The starting design was a 66-residue minibinder that could not be placed with any confidence on its target, the cell shape determination protein CcmA from Burkholderiaceae. All structures and binding effects described here were computed by a predictive model, and none was measured at the bench.

Target sequence: MTDNNPKGSLFVGEGVIVKGTFEVPEMAVVAGLVEGELNTKEVLVDTSGIVNGRINAEVVEIRGEVTQGLHVTNHLNVRSSAKITGLTQYAEMSVEKGAKLSGELRVIDATPPSTSYSSSSTQDYSSSNSSDDE

Starting binder: SPYSPPEALRIEPDGTRYSVPVDLSPYYGSFALYIKRRNGKPIYVVFNIDTGKETEYEMKKVPPPQ

Predicted starting complex, target first:
Amino acid sequence: MTDNNPKGSLFVGEGVIVKGTFEVPEMAVVAGLVEGELNTKEVLVDTSGIVNGRINAEVVEIRGEVTQGLHVTNHLNVRSSAKITGLTQYAEMSVEKGAKLSGELRVIDATPPSTSYSSSSTQDYSSSNSSDDE
Amino acid sequence: SPYSPPEALRIEPDGTRYSVPVDLSPYYGSFALYIKRRNGKPIYVVFNIDTGKETEYEMKKVPPPQ
Repeated sequence: MTDNNPKGSLFVGEGVIVKGTFEVPEMAVVAGLVEGELNTKEVLVDTSGIVNGRINAEVVEIRGEVTQGLHVTNHLNVRSSAKITGLTQYAEMSVEKGAKLSGELRVIDATPPSTSYSSSSTQDYSSSNSSDDE
Repeated sequence: SPYSPPEALRIEPDGTRYSVPVDLSPYYGSFALYIKRRNGKPIYVVFNIDTGKETEYEMKKVPPPQ
């Protein structure tokens, strides 16, 4: 089983309005307006960005506006310029001073991502802290 | 039941609205969507980041929503 989904990221530029359901395998950056549903791994809603609809993602950063729903399975970062309304579900959340949140906040159980790098070998060389002096 | 096809919109600072249908073919790469201007009119641009190919679409004026 591998995570080699097709690569795909989406940048919605300022002044662009798109409507629909968007399946974005990696990352979406929203500087315009998305109406509908956005399903991805990572989302940045930039300061000028607005999502009027539902976001499902693992990692989300909000600098702009989200108006219906967030479902964030790992980490939600809410910056000081953000405005969020509706139901917000999250595993972890960081909120900067000045952010505006209204509606229901609901903590969900996190499933740790299984994308961690590991050398998969034993730690043979760490016995001396490897700072053998040269 | 009514189904709204996906579309891209631009609202100019003076309130003039422009639209073009969006091709929602499954994503097979990374795309940037933005607006250029040409002869004073907005052009919708789909830039395929993986290939460097840029596709331009002329947008049409549309009435304000009621």

Mutations always refer to the binder. With S4K+A8S+I11R, the first candidate, predicted binding weakened. Position 4 lay in a loop and the other two in the first strand, but neither version had a reliable placement, so no contacts could explain the loss.

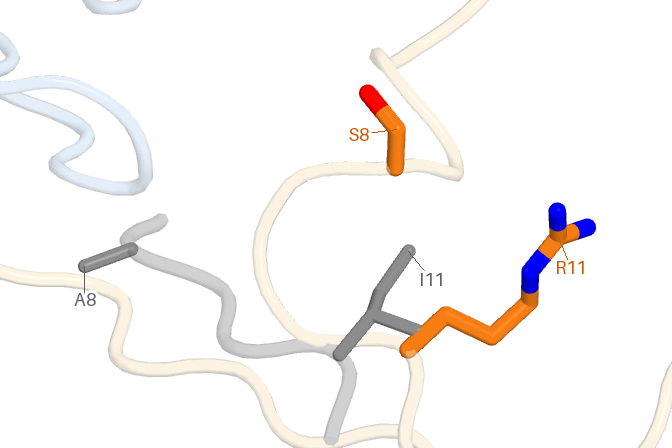
A8S and I11R, with the old binder laid onto the new pose, old side chains gray and new ones orange; target residues, blue in close-ups, are too distant to be drawn here. These views use one predicted model apiece and draw its polar contacts as dashes; the text goes by what most predictions agree on, which may be fewer bonds.

For L9E, the prediction was essentially no change in affinity. This put an acid in place of a hydrophobic side chain on the first strand, and the binder's position remained uncertain. The starting design was retained.

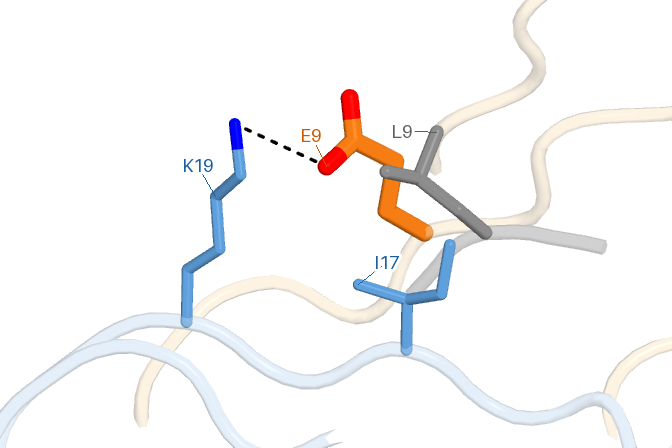
L9E with target I17 and K19.

Given P6I, the binder was expected to bind better. It now took up a defined pose, with the isoleucine on its first strand resting against target V18 and F22. Proline lacks an amide hydrogen and fits poorly in most strands, whereas isoleucine favors them and offers a hydrophobic surface, so both backbone and packing may have benefited. This became the best design so far.

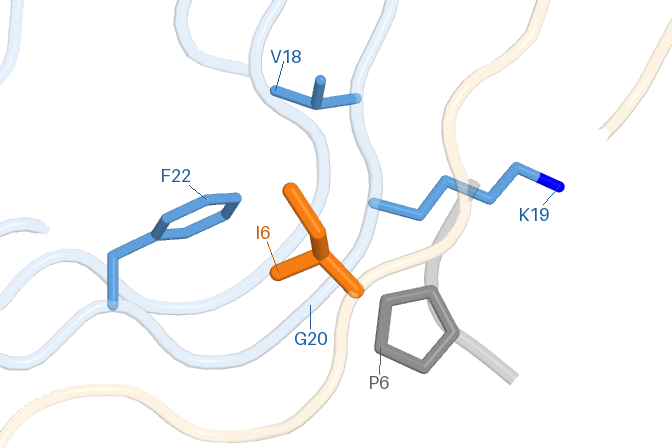
P6I with target V18, K19, G20 and F22.

Once F31L was introduced into that design, the modelled interaction stayed about the same. Either residue on this third strand made backbone hydrogen bonds to target S9 and F11, which need no particular side chain. Binder Y3 picked up a contact with target L10, but the candidate was not kept.

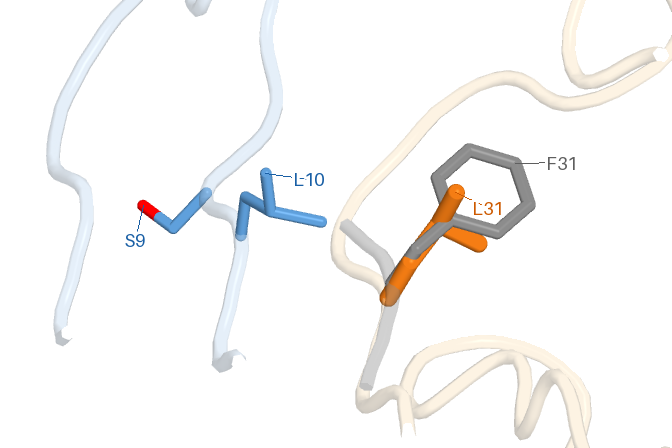
F31L with target S9 and L10.

With E7Y, predicted binding weakened sharply. Binder E7, on the first strand, had paired its backbone with that of target K19, and with tyrosine the complex was no longer well defined. The ring may have been hard to accommodate, or the acid may have been useful near the lysine, although no salt bridge had been seen.

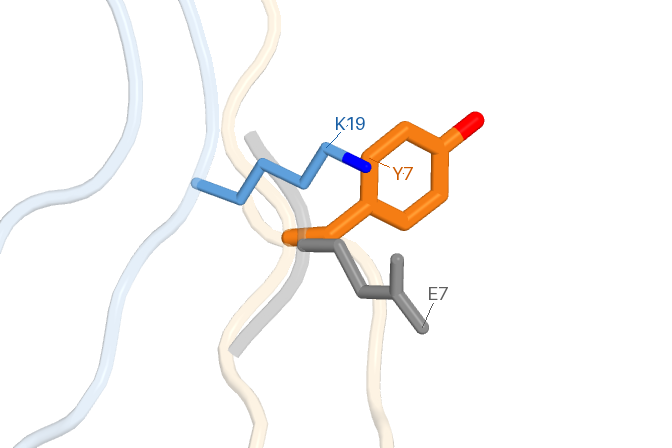
E7Y beside target K19.

The computed outcome for L33M was a loss of affinity. Binder L33, on the third strand, had packed against target L10 and V12 while its backbone bonded to target F11 and G13. Methionine left the placement uncertain. It is also hydrophobic, so the patch probably preferred the branched, less flexible shape of leucine.

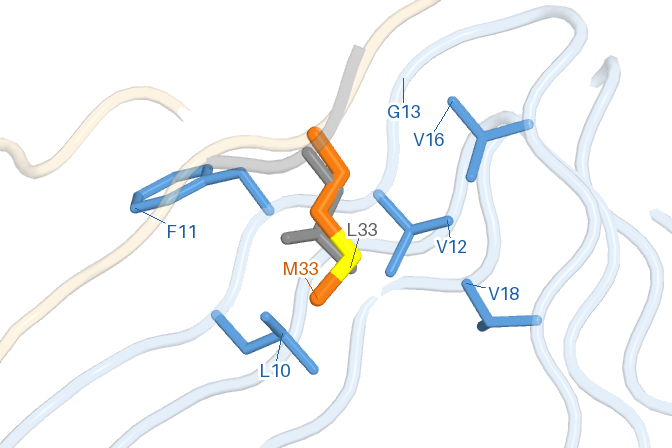
L33M among target L10, F11, V12, G13, V16 and V18.

Given S4N+L9E+F31L, the binder was predicted to bind more tightly. In the loop, binder S4 had only grazed target T21, whereas asparagine hydrogen-bonded to its backbone. Binder E9 kept the leucine's backbone pairing and packing with target I17, and added packing and a salt bridge with target K19. Binder L31 preserved the backbone bonds to target S9 and F11.

One possible cost was that binder R17 now lay near the like charge of target K19. The new polar contacts were plausible sources of the gain, but this comparison alone could not divide the credit. All three mutations joined P6I in the best design so far.

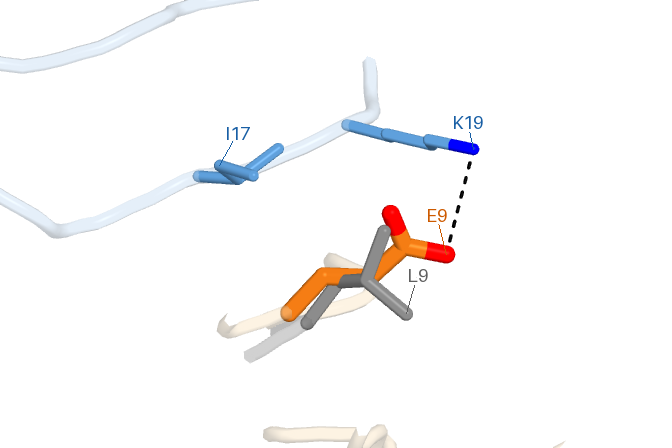
L9E, one of the three mutations, with target I17 and K19.

Once P2A was introduced, the predicted interaction was little altered. The loop proline's packing against target P25 gave way to a backbone hydrogen bond with target E23, and binder Y44 lost contact with target V16. These changes may have roughly cancelled, and the proline stayed.

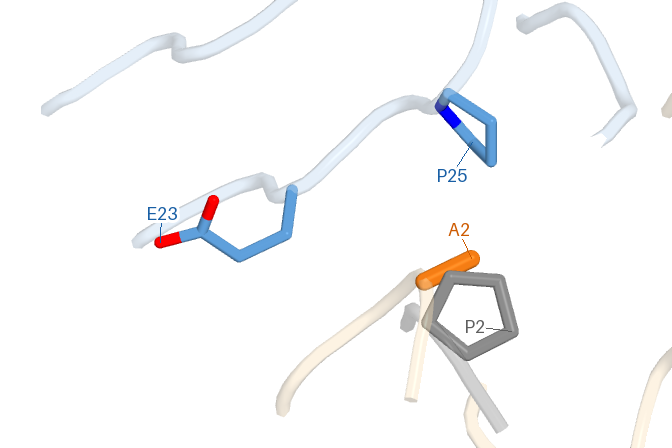
P2A with target E23 and P25.

With the reversion L31F, modelled binding weakened. The backbone bonds to target S9 and F11 survived, so the contacts did not explain the drop. It did indicate that leucine contributed in this background, although the same two residues had been interchangeable before binder positions 4 and 9 changed.

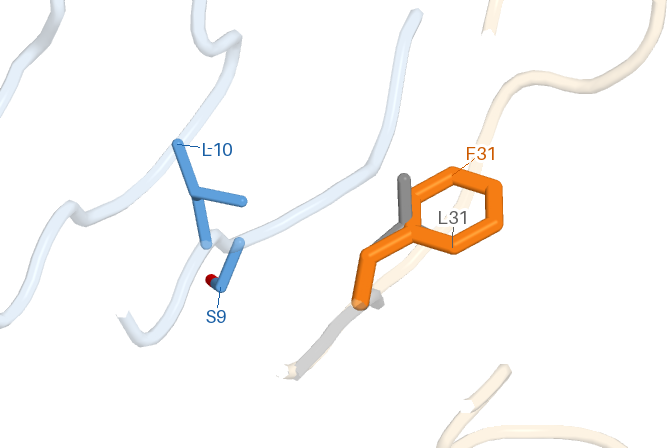
L31F with target S9 and L10.

For P2F+I6E+Y44K, the prediction was a large loss of affinity. Binder P2 had lain against target P25, binder I6 against target V18 and F22, and binder Y44, on the fourth strand, against target V16 and V18. Afterwards no dependable pose remained. Putting two charges onto a hydrophobic surface was a likely cause, though no single mutation could be blamed.

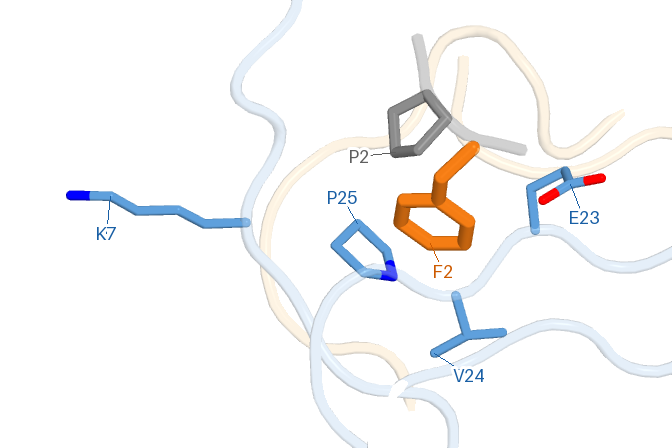
P2F with target K7, E23, V24 and P25.

Given E7A, the binder was expected to bind less well. The backbone bond to target K19 disappeared, and alanine only brushed target I17, V18 and K19. A new backbone bond between binder P2 and target E23 did not compensate. Since both a small and a large replacement had fared worse, bulk alone seemed an unlikely explanation; glutamate may have helped hold the strand near the lysine.

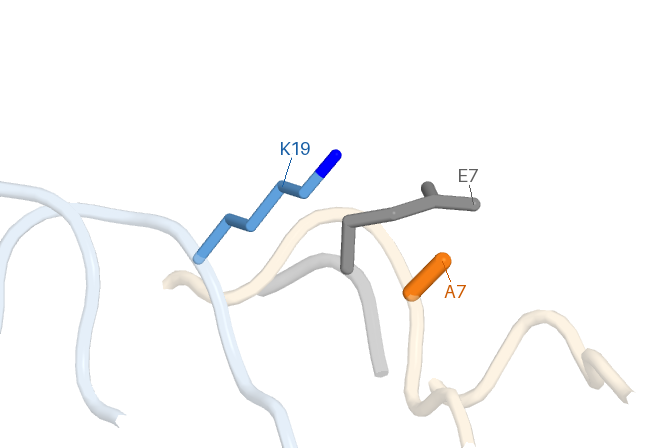
E7A beside target K19.

Once Y34L was introduced, the computed interaction held about steady. The third-strand tyrosine had made only glancing contact with target V16. Leucine packed against target F11 instead, while binder Y44 lost its contact with target V16. It looked like an even trade, and it was not carried forward.

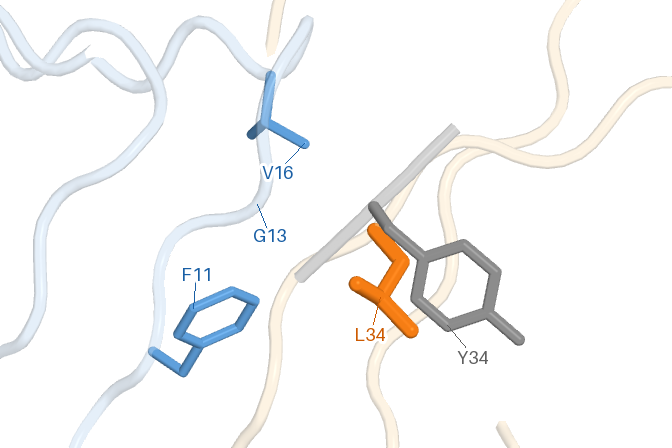
Y34L with target F11, G13 and V16.

With N4Y+I6S+S30Y, predicted binding declined. The new loop tyrosines both found packing, binder Y4 against target T21 and E23 and binder Y30 against target S9, but the hydrogen bonds to the backbone of target T21 and S9 were gone. Binder S6 still reached target F22 but no longer V18. Binder R10 also lost its bond to target G15, and binder Y44 its contact with target V16. The added aromatic surface apparently could not repay these combined losses.

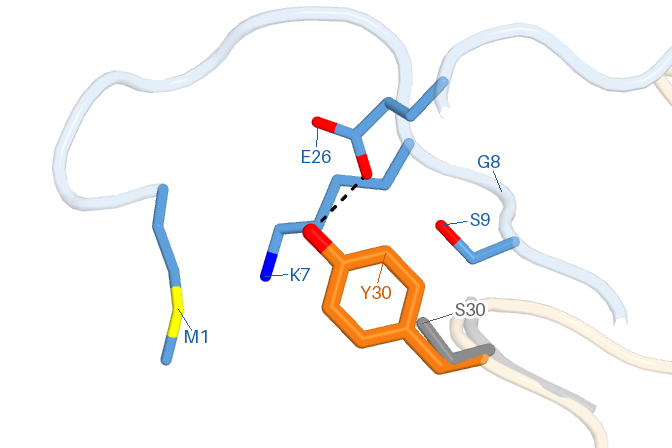
S30Y with target M1, K7, G8, S9 and E26.

The modelled result of G29L+A32Q+Y34R was a steep fall in affinity. All three original residues had been at the margins of contact: the loop glycine with target K7, G8 and S9, and the third-strand alanine and tyrosine with target F11 and V16, respectively. Yet the candidate had no reliable pose. Such light contacts did not account for this, although losing glycine's backbone freedom or crowding the paired strand might have.

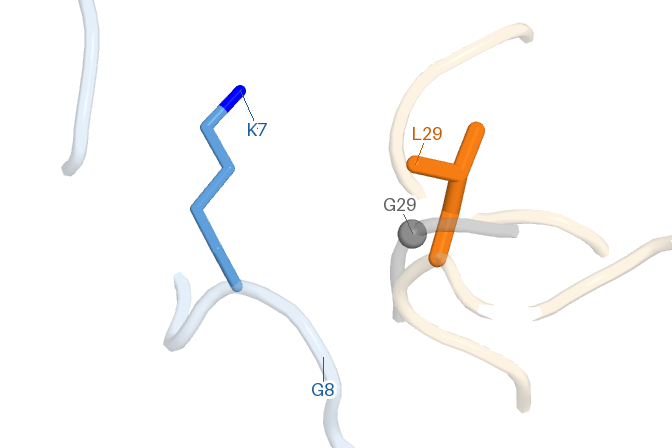
G29L with target K7 and G8.

Given Y34W, the binder was predicted to bind more weakly. Tryptophan skimmed target V16 just as tyrosine had, and binder Y44 again lost its packing on that valine. Unlike leucine at this position, the larger ring brought no new contact in return, which may explain the difference.

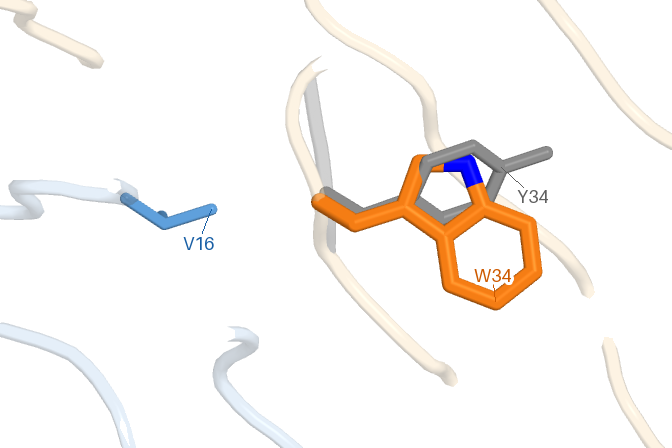
Y34W beside target V16.

Once Y44F was introduced, the modelled interaction strengthened greatly. The fourth-strand ring still lay against target V16 and V18, and binder Y3 gained packing against target P25. The mutation removed only a hydroxyl, so a reasonable inference was that a wholly nonpolar ring better suited two valines, whose side chains offer no hydrogen-bond partner. This became the best design so far.

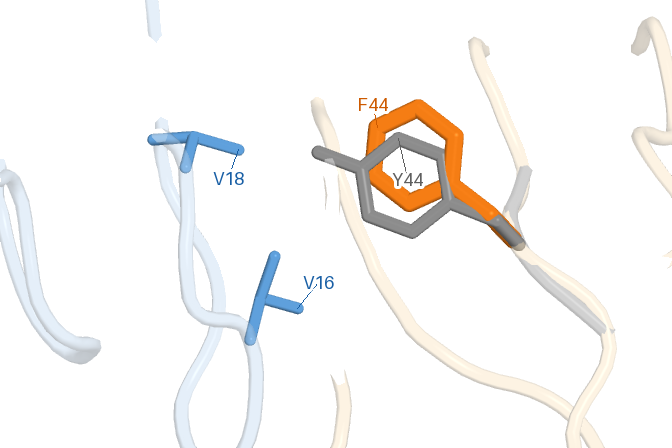
Y44F with target V16 and V18.

With Y3F, predicted binding weakened. The loop tyrosine had rested on target P25, but phenylalanine held no consistent contact, and binder P2 also came away from that proline. Here the hydroxyl may have helped to position the loop, though no target hydrogen bond to it was evident. The tyrosine stayed.

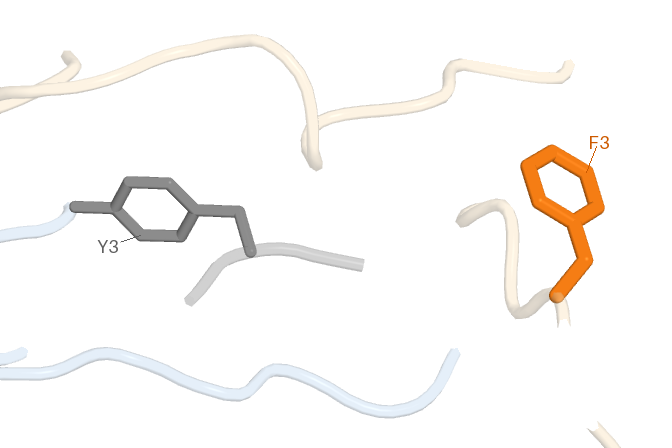
Y3F, with the old binder laid onto the new pose and no target residue near enough to be drawn.

The best design overall carried S4N+P6I+L9E+F31L+Y44F. It had a confidently modelled interface and was predicted to bind far better than the start.

Final binder: SPYNPIEAERIEPDGTRYSVPVDLSPYYGSLALYIKRRNGKPIFVVFNIDTGKETEYEMKKVPPPQ

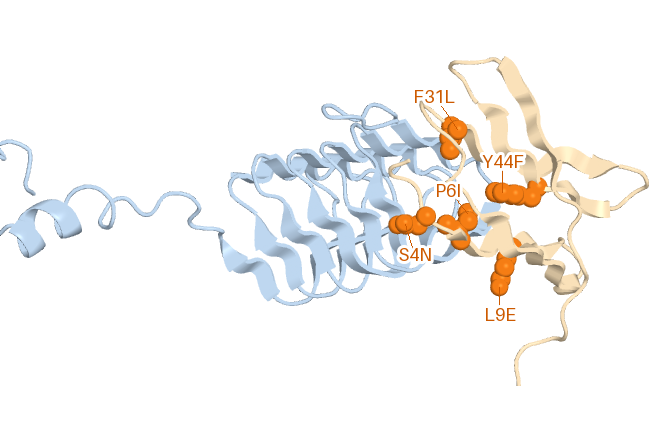
The whole final complex, with the target pale blue, the binder pale orange and side chains that differ from the start as orange spheres.

What the predictions favored against CcmA was backbone pairing along two stretches, supported by hydrophobic packing. Binder E7 and E9 paired with target K19 and I17, while binder L31 and L33 paired with target S9, F11 and G13. The nonpolar surface of target L10, V12, V16, V18 and F22 was best served by branched aliphatic residues at binder positions 6 and 33 and phenylalanine at 44, with leucine preferred at 31 in the later background.

Around that core, the favored binder kept glutamate at 7, an acid at 9 within reach of target K19, small hydrogen-bonding residues at 4 and 30, and tyrosine at 3 against target P25. The support for positions 4, 9 and 30 came only from combined mutations. The predictions argued against proline at 6, methionine at 33, tryptophan at 34, and alanine or tyrosine at 7. Less directly, they also disfavored polar or charged side chains at 6 and 44, and the combination of added bulk at 29 and 32 with arginine at 34.